An antibody Fv against a YdeI/OmpD-associated family protein

A tyrosine in a short loop, flanked by helices rich in charged side chains, marked the site addressed on this YdeI/OmpD-associated family protein from Bacteroidota. All structures and outcomes were computed, with the effect of each mutation inferred from how a model rated the predicted interface.

Target: MEELIIPEDLDEAFQHYAGSKEYFLGLSKSVKKMMLQWIVLAKRPDTRKKRIDEIAARAAEKDRPKQFQ

Starting Fv: VH: EVKLEESGGGLVQPGGSLKLSCAASGFTIDDYHMSWVRQTPDKRLELVAATIPIIDKTYYPDSVKGRFTISRDRAKNTLYLQMSSLKSEDTAMYYCTRSEYRNARRIDYWGQGTLVTVSA VL: DIVMTQSQKFMSTSVGDRVTVTCKASQNIGNYLAWYQQKPGQSPKGLIYSATTRFSGVPDRFIGSGSGTDFTLTISNVQSGDLAEYFCQQYYTPPFTFGAGTKLELK

Backbone model:
Amino acid sequence: MEELIIPEDLDEAFQHYAGSKEYFLGLSKSVKKMMLQWIVLAKRPDTRKKRIDEIAARAAEKDRPKQFQ
Amino acid sequence: EVKLEESGGGLVQPGGSLKLSCAASGFTIDDYHMSWVRQTPDKRLELVAATIPIIDKTYYPDSVKGRFTISRDRAKNTLYLQMSSLKSEDTAMYYCTRSEYRNARRIDYWGQGTLVTVSA
Amino acid sequence: DIVMTQSQKFMSTSVGDRVTVTCKASQNIGNYLAWYQQKPGQSPKGLIYSATTRFSGVPDRFIGSGSGTDFTLTISNVQSGDLAEYFCQQYYTPPFTFGAGTKLELK
Repeated sequence: MEELIIPEDLDEAFQHYAGSKEYFLGLSKSVKKMMLQWIVLAKRPDTRKKRIDEIAARAAEKDRPKQFQ
Repeated sequence: EVKLEESGGGLVQPGGSLKLSCAASGFTIDDYHMSWVRQTPDKRLELVAATIPIIDKTYYPDSVKGRFTISRDRAKNTLYLQMSSLKSEDTAMYYCTRSEYRNARRIDYWGQGTLVTVSA
Repeated sequence: DIVMTQSQKFMSTSVGDRVTVTCKASQNIGNYLAWYQQKPGQSPKGLIYSATTRFSGVPDRFIGSGSGTDFTLTISNVQSGDLAEYFCQQYYTPPFTFGAGTKLELK
């Protein structure tokens, strides 16, 4: 079953950047899924944190990580 | 212990240039949003440069855009502010600041400041 | 640019009093507001972020409140060490602007 659930740590990161969650939620389902999978594929906690922080920081700039353009 | 130590301030004539340095210790500058905030003689505060390393982006307000450049040296763990075309209104105490990584836009540490005076 | 207005430049108080410093934003900034304290001869220090959350080590007598456009910093049981200048800052959208400051003085 595919679910587009925003992880708690990603949701917390969005709260630091005005407008970031709204931008993310406005993306297509397939783009959101790829970005969430990118977070899940991180094997190390610090890699996961960096991916989350990049998604949120770029979303505040109405942008996404380069590989999801 | 987090420490921010600014240097490079001084007296400069209008139209001149100056480069400020901020030596950071107790943390890695690439892990944090770093900025320069100035305080003019009337005590008003203005953020004049910021760097957002995670997205490789810099920010400048219109008051200094095109004249000020923020940069960093990872090997020295040092933040810089290159100032050019200086004006009398740029006279201020310049603070190096760190923003908490997860709370990237609010400041959790301020240096002691370095004074820049622009006077004919 | 979002203008942050601190309408009182100076406030007089006595040790033990309760004082309220106000800050008004020219547009809705949600809770993206910080308060800083600057004691004479020192650099600023963080007090409050997210409008209501104290920075680590800040005494609980410093109380931030408000959201949207109207914000307050309340200092209960004022101590002599609280005699400082207080600045609000919005970090909602660039440029991240500051209020002009409110200086707290002893009567």

Numbering is sequential along each chain. Antibody residues are marked VH or VL, and unmarked residues, such as the loop tyrosine Y17, belong to the target. Each mutant was made from and compared with the template, the best design up to that point.

The first mutant, VH N103Y with VL P95L, was predicted to improve binding greatly and became the template. In CDR-H3, the tyrosine gave up the asparagine's hydrogen bond to H16 but still lay against it, plausibly offering the imidazole a broader surface. Elsewhere, VH D31 gained a salt bridge to K50 and VH Y101 a backbone hydrogen bond to Y17. VL residue 95 made no lasting contact, but its contribution could not be separated.

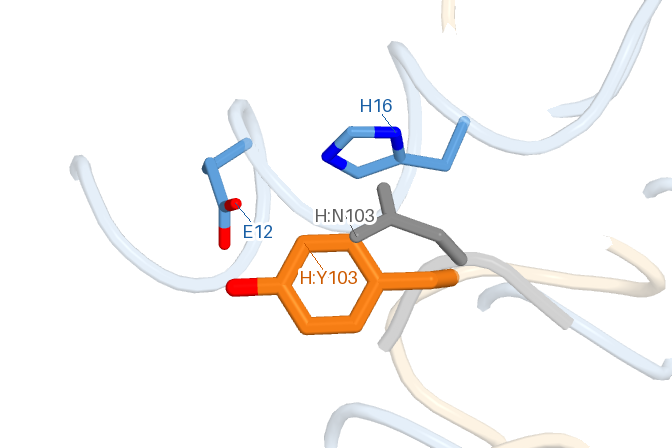
VH N103Y near target E12 and H16, with the old side chain gray, the new one orange and target residues blue. Each close-up shows one of several predicted models, with close polar atoms joined by dashes; a bond that most other predictions lack is treated as absent in the text.

Combining VH Y103R with VL Y32F was expected to reduce affinity sharply. The arginine still met H16, and the CDR-L1 phenylalanine still covered H16, Y17 and A18. Without a hydroxyl, however, it lost the hydrogen bonds to the backbone of Q15 and A18, while VH R102 lost its salt bridge to E12.

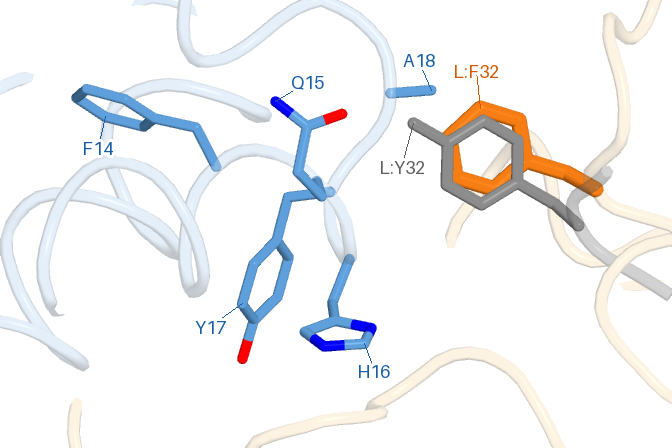
VL Y32F beside target residues F14 to A18.

VH I29F with VL P94G was predicted to impair binding severely. VH residue 29 stayed clear of the target, and the CDR-L3 proline had only grazed E61. Direct contacts explained little, although a bulkier residue or a more flexible backbone might have shifted the loops, since the salt bridge from VH D31 to K50 disappeared.

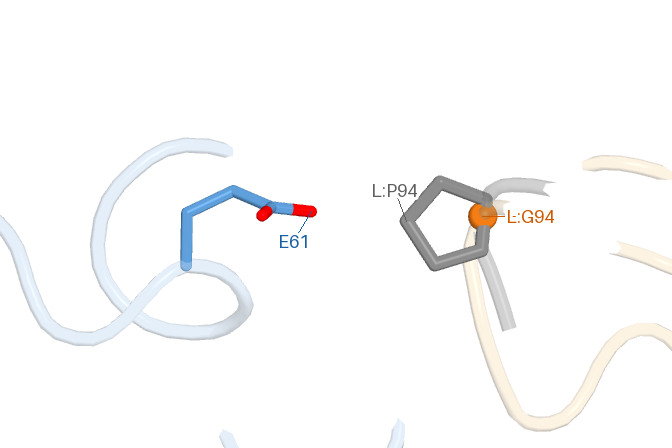
VL P94G and target E61.

For VL Y32K, Y49D and S50E, the expected reduction in affinity was large. The complex could not be modelled reliably. Lysine removed the ring that had covered the target loop, and the two acids placed charge at positions that had lightly touched H16.

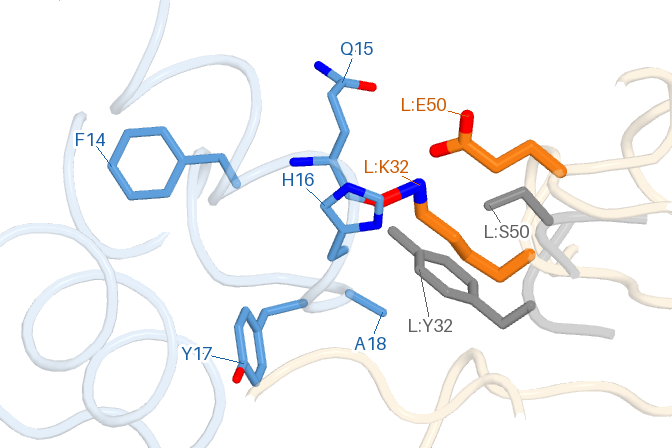
VL Y32K and S50E with target residues F14 to A18.

VH D31Y, I54L and Y59M together were predicted to impair binding markedly. No dependable placement emerged. The mutations removed the acid paired with K50, reshaped the CDR-H2 side chain resting on K50, D53 and E54, and eliminated the hydroxyl bonded to E61.

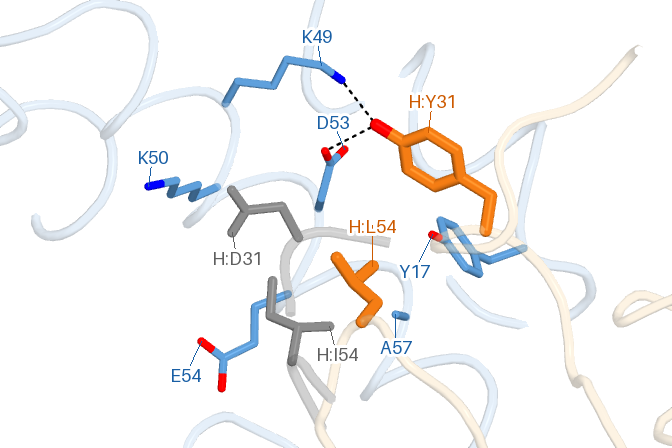
VH I54L and D31Y near target Y17, K50, D53 and E54.

With VH H33N, VH I54V and VL P94V, affinity was expected to fall steeply. The asparagine preserved the hydrogen bond to Y17, and VL V94 brushed E61 as the proline had. The shorter VH V54 no longer reached K50, and the VH D31 salt bridge was lost too, suggesting a looser hold on that helix.

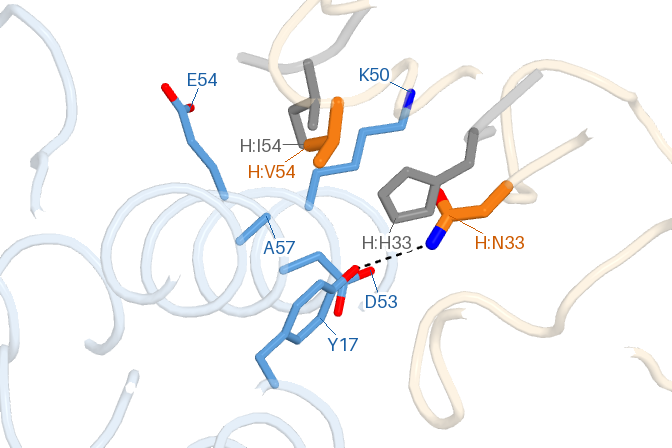
VH I54V and H33N near target Y17, K50, D53 and E54.

The pair VH I54R and Y101R was predicted to impair binding greatly. Both original residues had rested against D53. Arginines might complement that acid, but they would also bring positive charge near K50 and replace well-shaped packing surfaces. The model offered no trustworthy arrangement in which to check this.

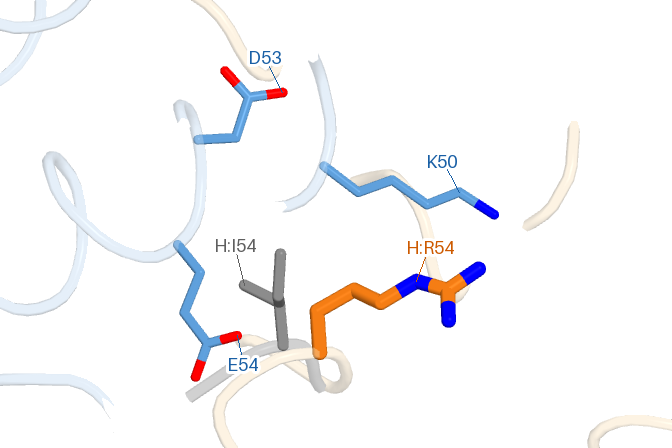
VH I54R beside target K50, D53 and E54.

VH Y103N with VL Y91F was expected to reduce affinity substantially. The restored asparagine still contacted H16, but neighbouring VH R102 lost A13 and its salt bridge to D53, and approached the like charge of K49. This hinted that the tyrosine helped position CDR-H3, although VL residue 91 also lost its faint contact with H16.

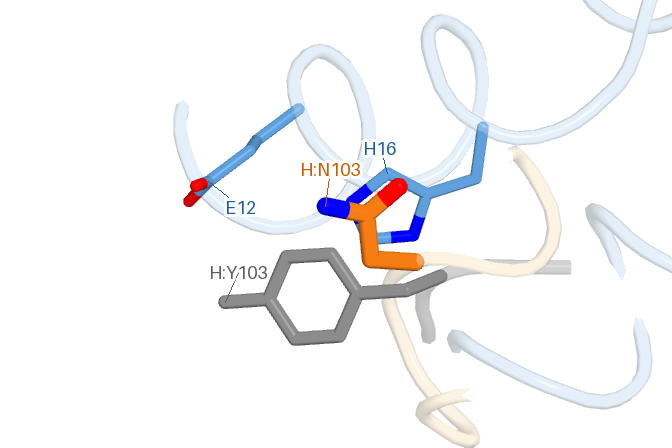
VH Y103N with target E12 and H16.

A mutant carrying VH D31W, VL Y32K and VL S50H was predicted to impair binding severely. Its position on the target was uncertain. Tryptophan could not reproduce the charge pairing with K50, nor lysine the flat ring against the target loop, and histidine added bulk near H16.

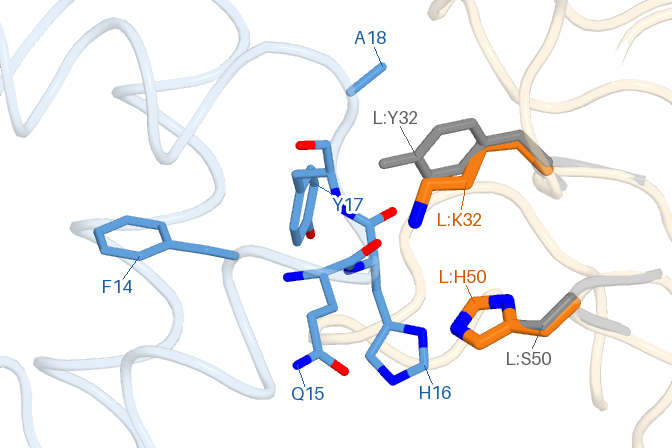
VL Y32K and S50H near target residues F14 to A18, with the mutant laid onto the template's pose.

Affinity was expected to drop considerably with VH Y101F, VL Y49N and VL S50H. VH residue 101 lost its contact with D53 and its backbone hydrogen bond to Y17, while VL N49 left H16 and VL H50 skimmed Q15 and H16. Because a backbone bond needs no side-chain hydroxyl, its loss suggested a shift in how the Fv sat.

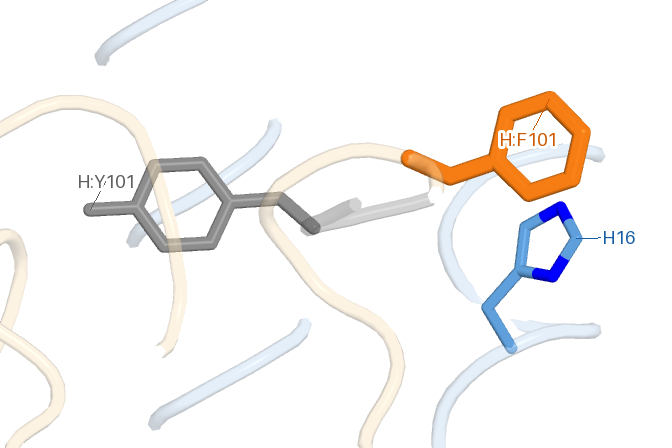
VH Y101F and target H16, with the template laid onto the mutant's pose.

VH Y59W, VH A104L and VL Y32F were predicted to impair binding heavily. No reliable complex was obtained. The mutations enlarged the residue against E61, put a bulkier side chain where alanine had fitted against Y17, and removed the hydroxyl that bonded to the loop backbone.

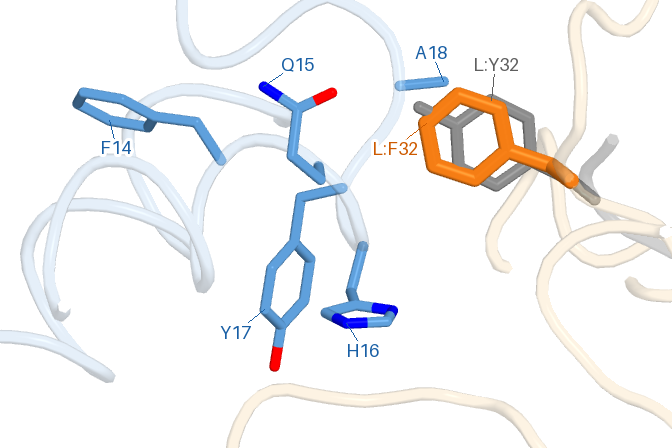
VL Y32F alongside target residues F14 to A18.

VH Y59S, VH R105Y and VL T93N were expected to enhance affinity, and all were carried into the template. The VH mutations gave up a hydrogen bond and a salt bridge to E61, while the new VH Y105 settled against Y17. VL residue 93 stayed off the target. Aromatic contact with the loop may have outweighed the polar bonds to E61, though no mutation was tested alone.

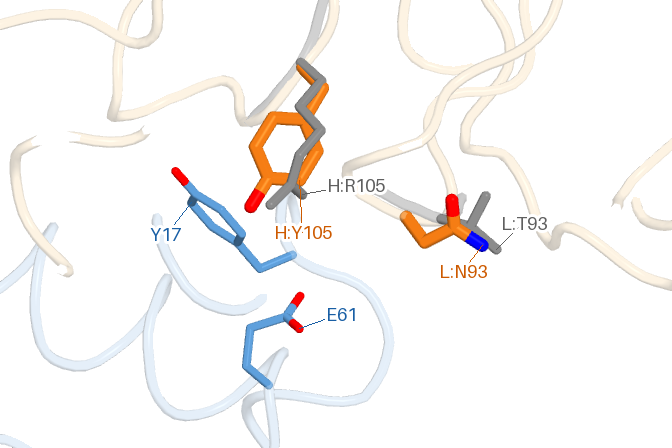
VH R105Y and VL T93N with target Y17 and E61.

Binding was predicted to improve with VH I52M, VH Y101F and VL S50G, and this mutant became the template. Here VH F101 kept both the backbone bond to Y17 and the contact with D53, so its hydroxyl appeared dispensable and the earlier loss probably depended on the accompanying mutations. VH M52 and VL G50 made no lasting contacts, but VH R102 gained one with H16. Glycine may have left more room around that histidine.

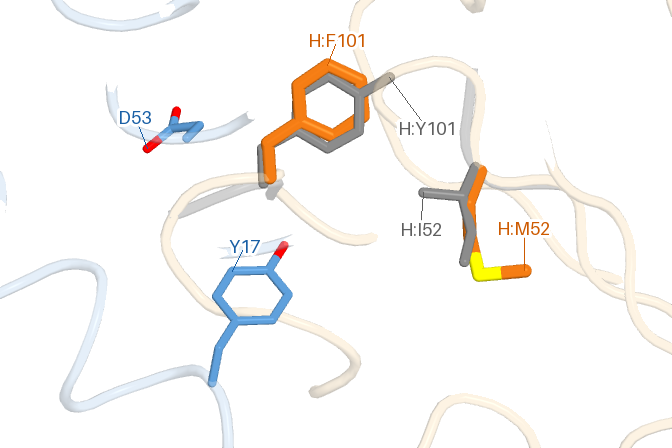
VH Y101F and I52M with target Y17 and D53.

VH R102S with A104F was expected to reduce affinity greatly. The arginine had formed salt bridges with E12 and D53 and lain along A13 and H16, whereas serine only skimmed the surface. The phenylalanine reached beyond Y17 to A60 and E61, but VH H33 and VH Y105 lost their hold on Y17, suggesting crowding.

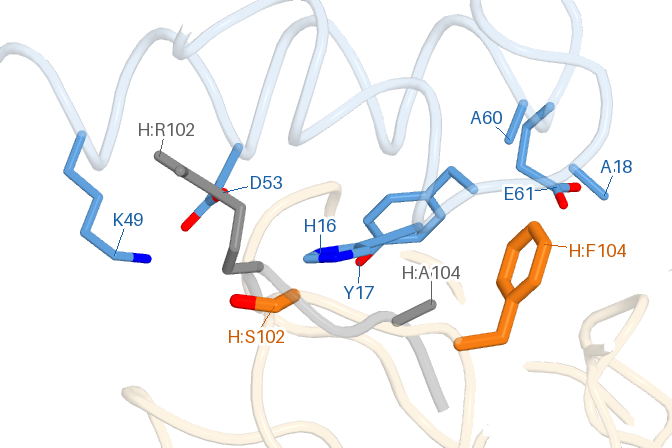
VH R102S and A104F among target H16, Y17, D53, A60 and E61.

For VH I55R, VH R102P and VL Y49W, the prediction was severely impaired binding. The Fv could not be placed with confidence. Proline removed the charge linking E12 and D53 and would constrain CDR-H3. Arginine put a positive charge where isoleucine had met A57 and R58, and tryptophan added bulk near H16.

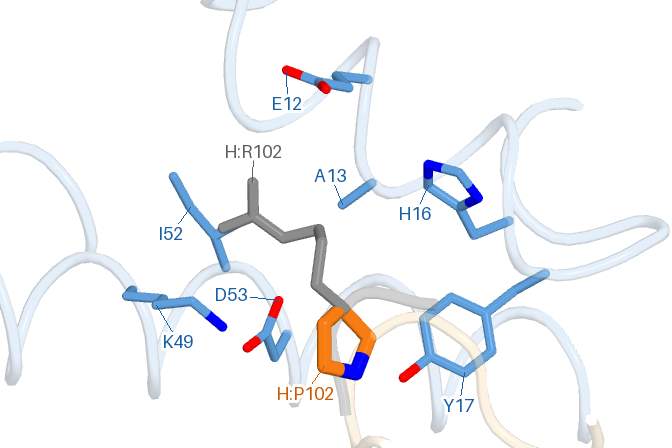
VH R102P near target E12, A13, H16 and D53.

VH F101R with Y103N was expected to reduce affinity markedly. The arginine kept the backbone bond to Y17 and gained a salt bridge to D53, but lay against the like-charged K50. The asparagine scarcely reached H16. The added salt bridge apparently did not compensate for losing the aromatic rings.

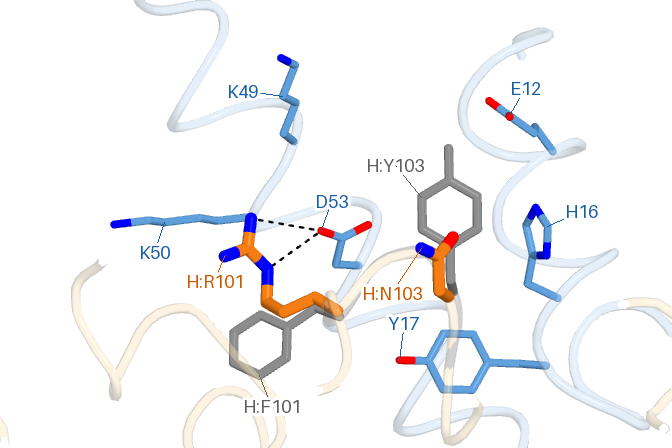
VH F101R and Y103N near target H16, Y17, K50 and D53.

VH D31N with VL Y49S was predicted to impair binding. The amide reduced the salt bridge with K50 to a hydrogen bond, and the serine lost a light contact with H16. Since asparagine resembles aspartate in shape, the result was consistent with a need for negative charge, although the VL mutation may have contributed.

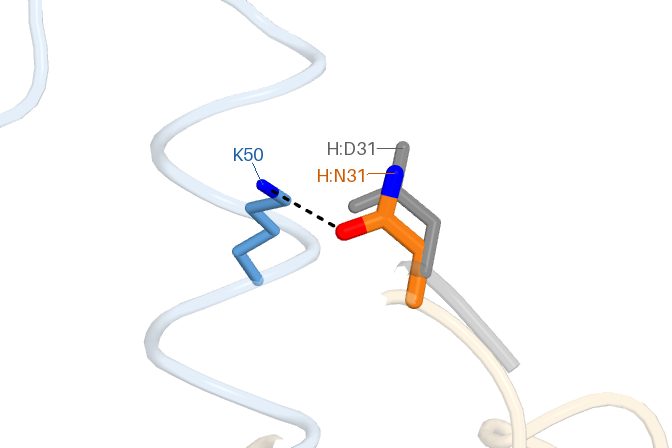
VH D31N facing target K50.

VH I55E, VH F101Y and VL Y32L were expected to reduce affinity sharply. The modelled complex was unreliable. Glutamate might have paired with R58, but it replaced a nonpolar contact with A57, and leucine lacked the ring and hydroxyl that had engaged the target loop. VH Y101 had served in earlier templates and was the least likely cause.

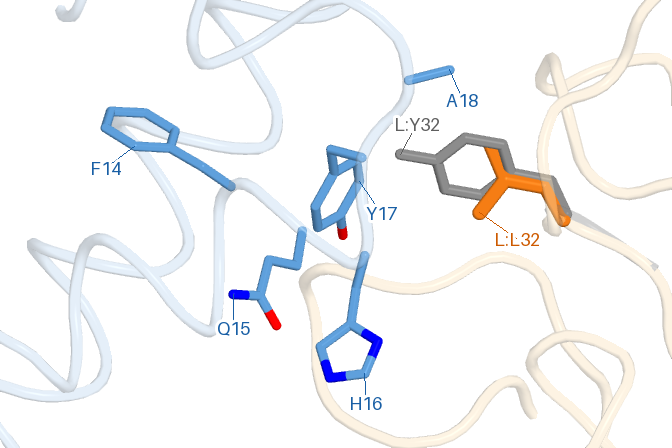
VL Y32L near target residues F14 to A18, with the mutant laid onto the template's pose.

The best design carried VH I52M, Y59S, Y101F, N103Y and R105Y with VL S50G, T93N and P95L. It had a confidently modelled interface and was predicted to bind far better than the starting Fv.

Final Fv: VH: EVKLEESGGGLVQPGGSLKLSCAASGFTIDDYHMSWVRQTPDKRLELVAATMPIIDKTSYPDSVKGRFTISRDRAKNTLYLQMSSLKSEDTAMYYCTRSEFRYAYRIDYWGQGTLVTVSA VL: DIVMTQSQKFMSTSVGDRVTVTCKASQNIGNYLAWYQQKPGQSPKGLIYGATTRFSGVPDRFIGSGSGTDFTLTISNVQSGDLAEYFCQQYYNPLFTFGAGTKLELK

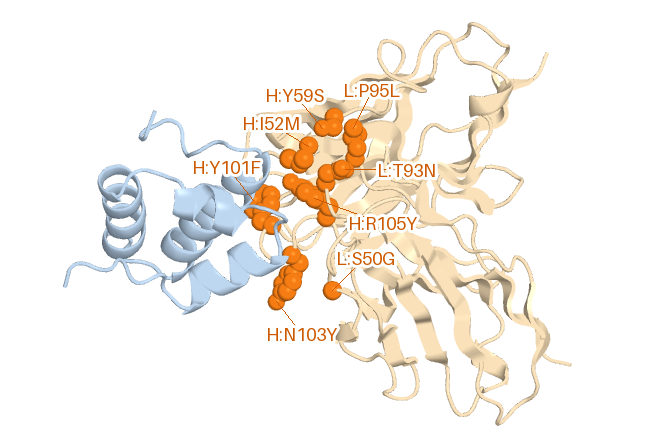
The final complex, with the target pale blue, the Fv pale orange and side chains that differ from the start shown as orange spheres.

Although mutations were always tested in groups, the predictions favored an aromatic enclosure of the target loop from Q15 to A18. This meant tyrosine at VL 32 to cover the loop and bond to its backbone, tyrosine at VH 103 against H16, and tyrosine at VH 105 beside a small VH A104 against Y17, with VH H33 supplying a hydrogen bond. On the helices, they favored arginine at VH 102 between E12 and D53, aspartate at VH 31 opposite K50, an aromatic ring at VH 101 against D53, and isoleucines at VH 54 and 55 along the stretch from D53 to R58. Polar bonds to E61 appeared expendable. The changes to avoid were replacing VL Y32 or VH Y103, removing the charges at VH 31 and 102, putting charged residues at VH 54, 55 or 101, and adding bulk at VH 104 or VL 50.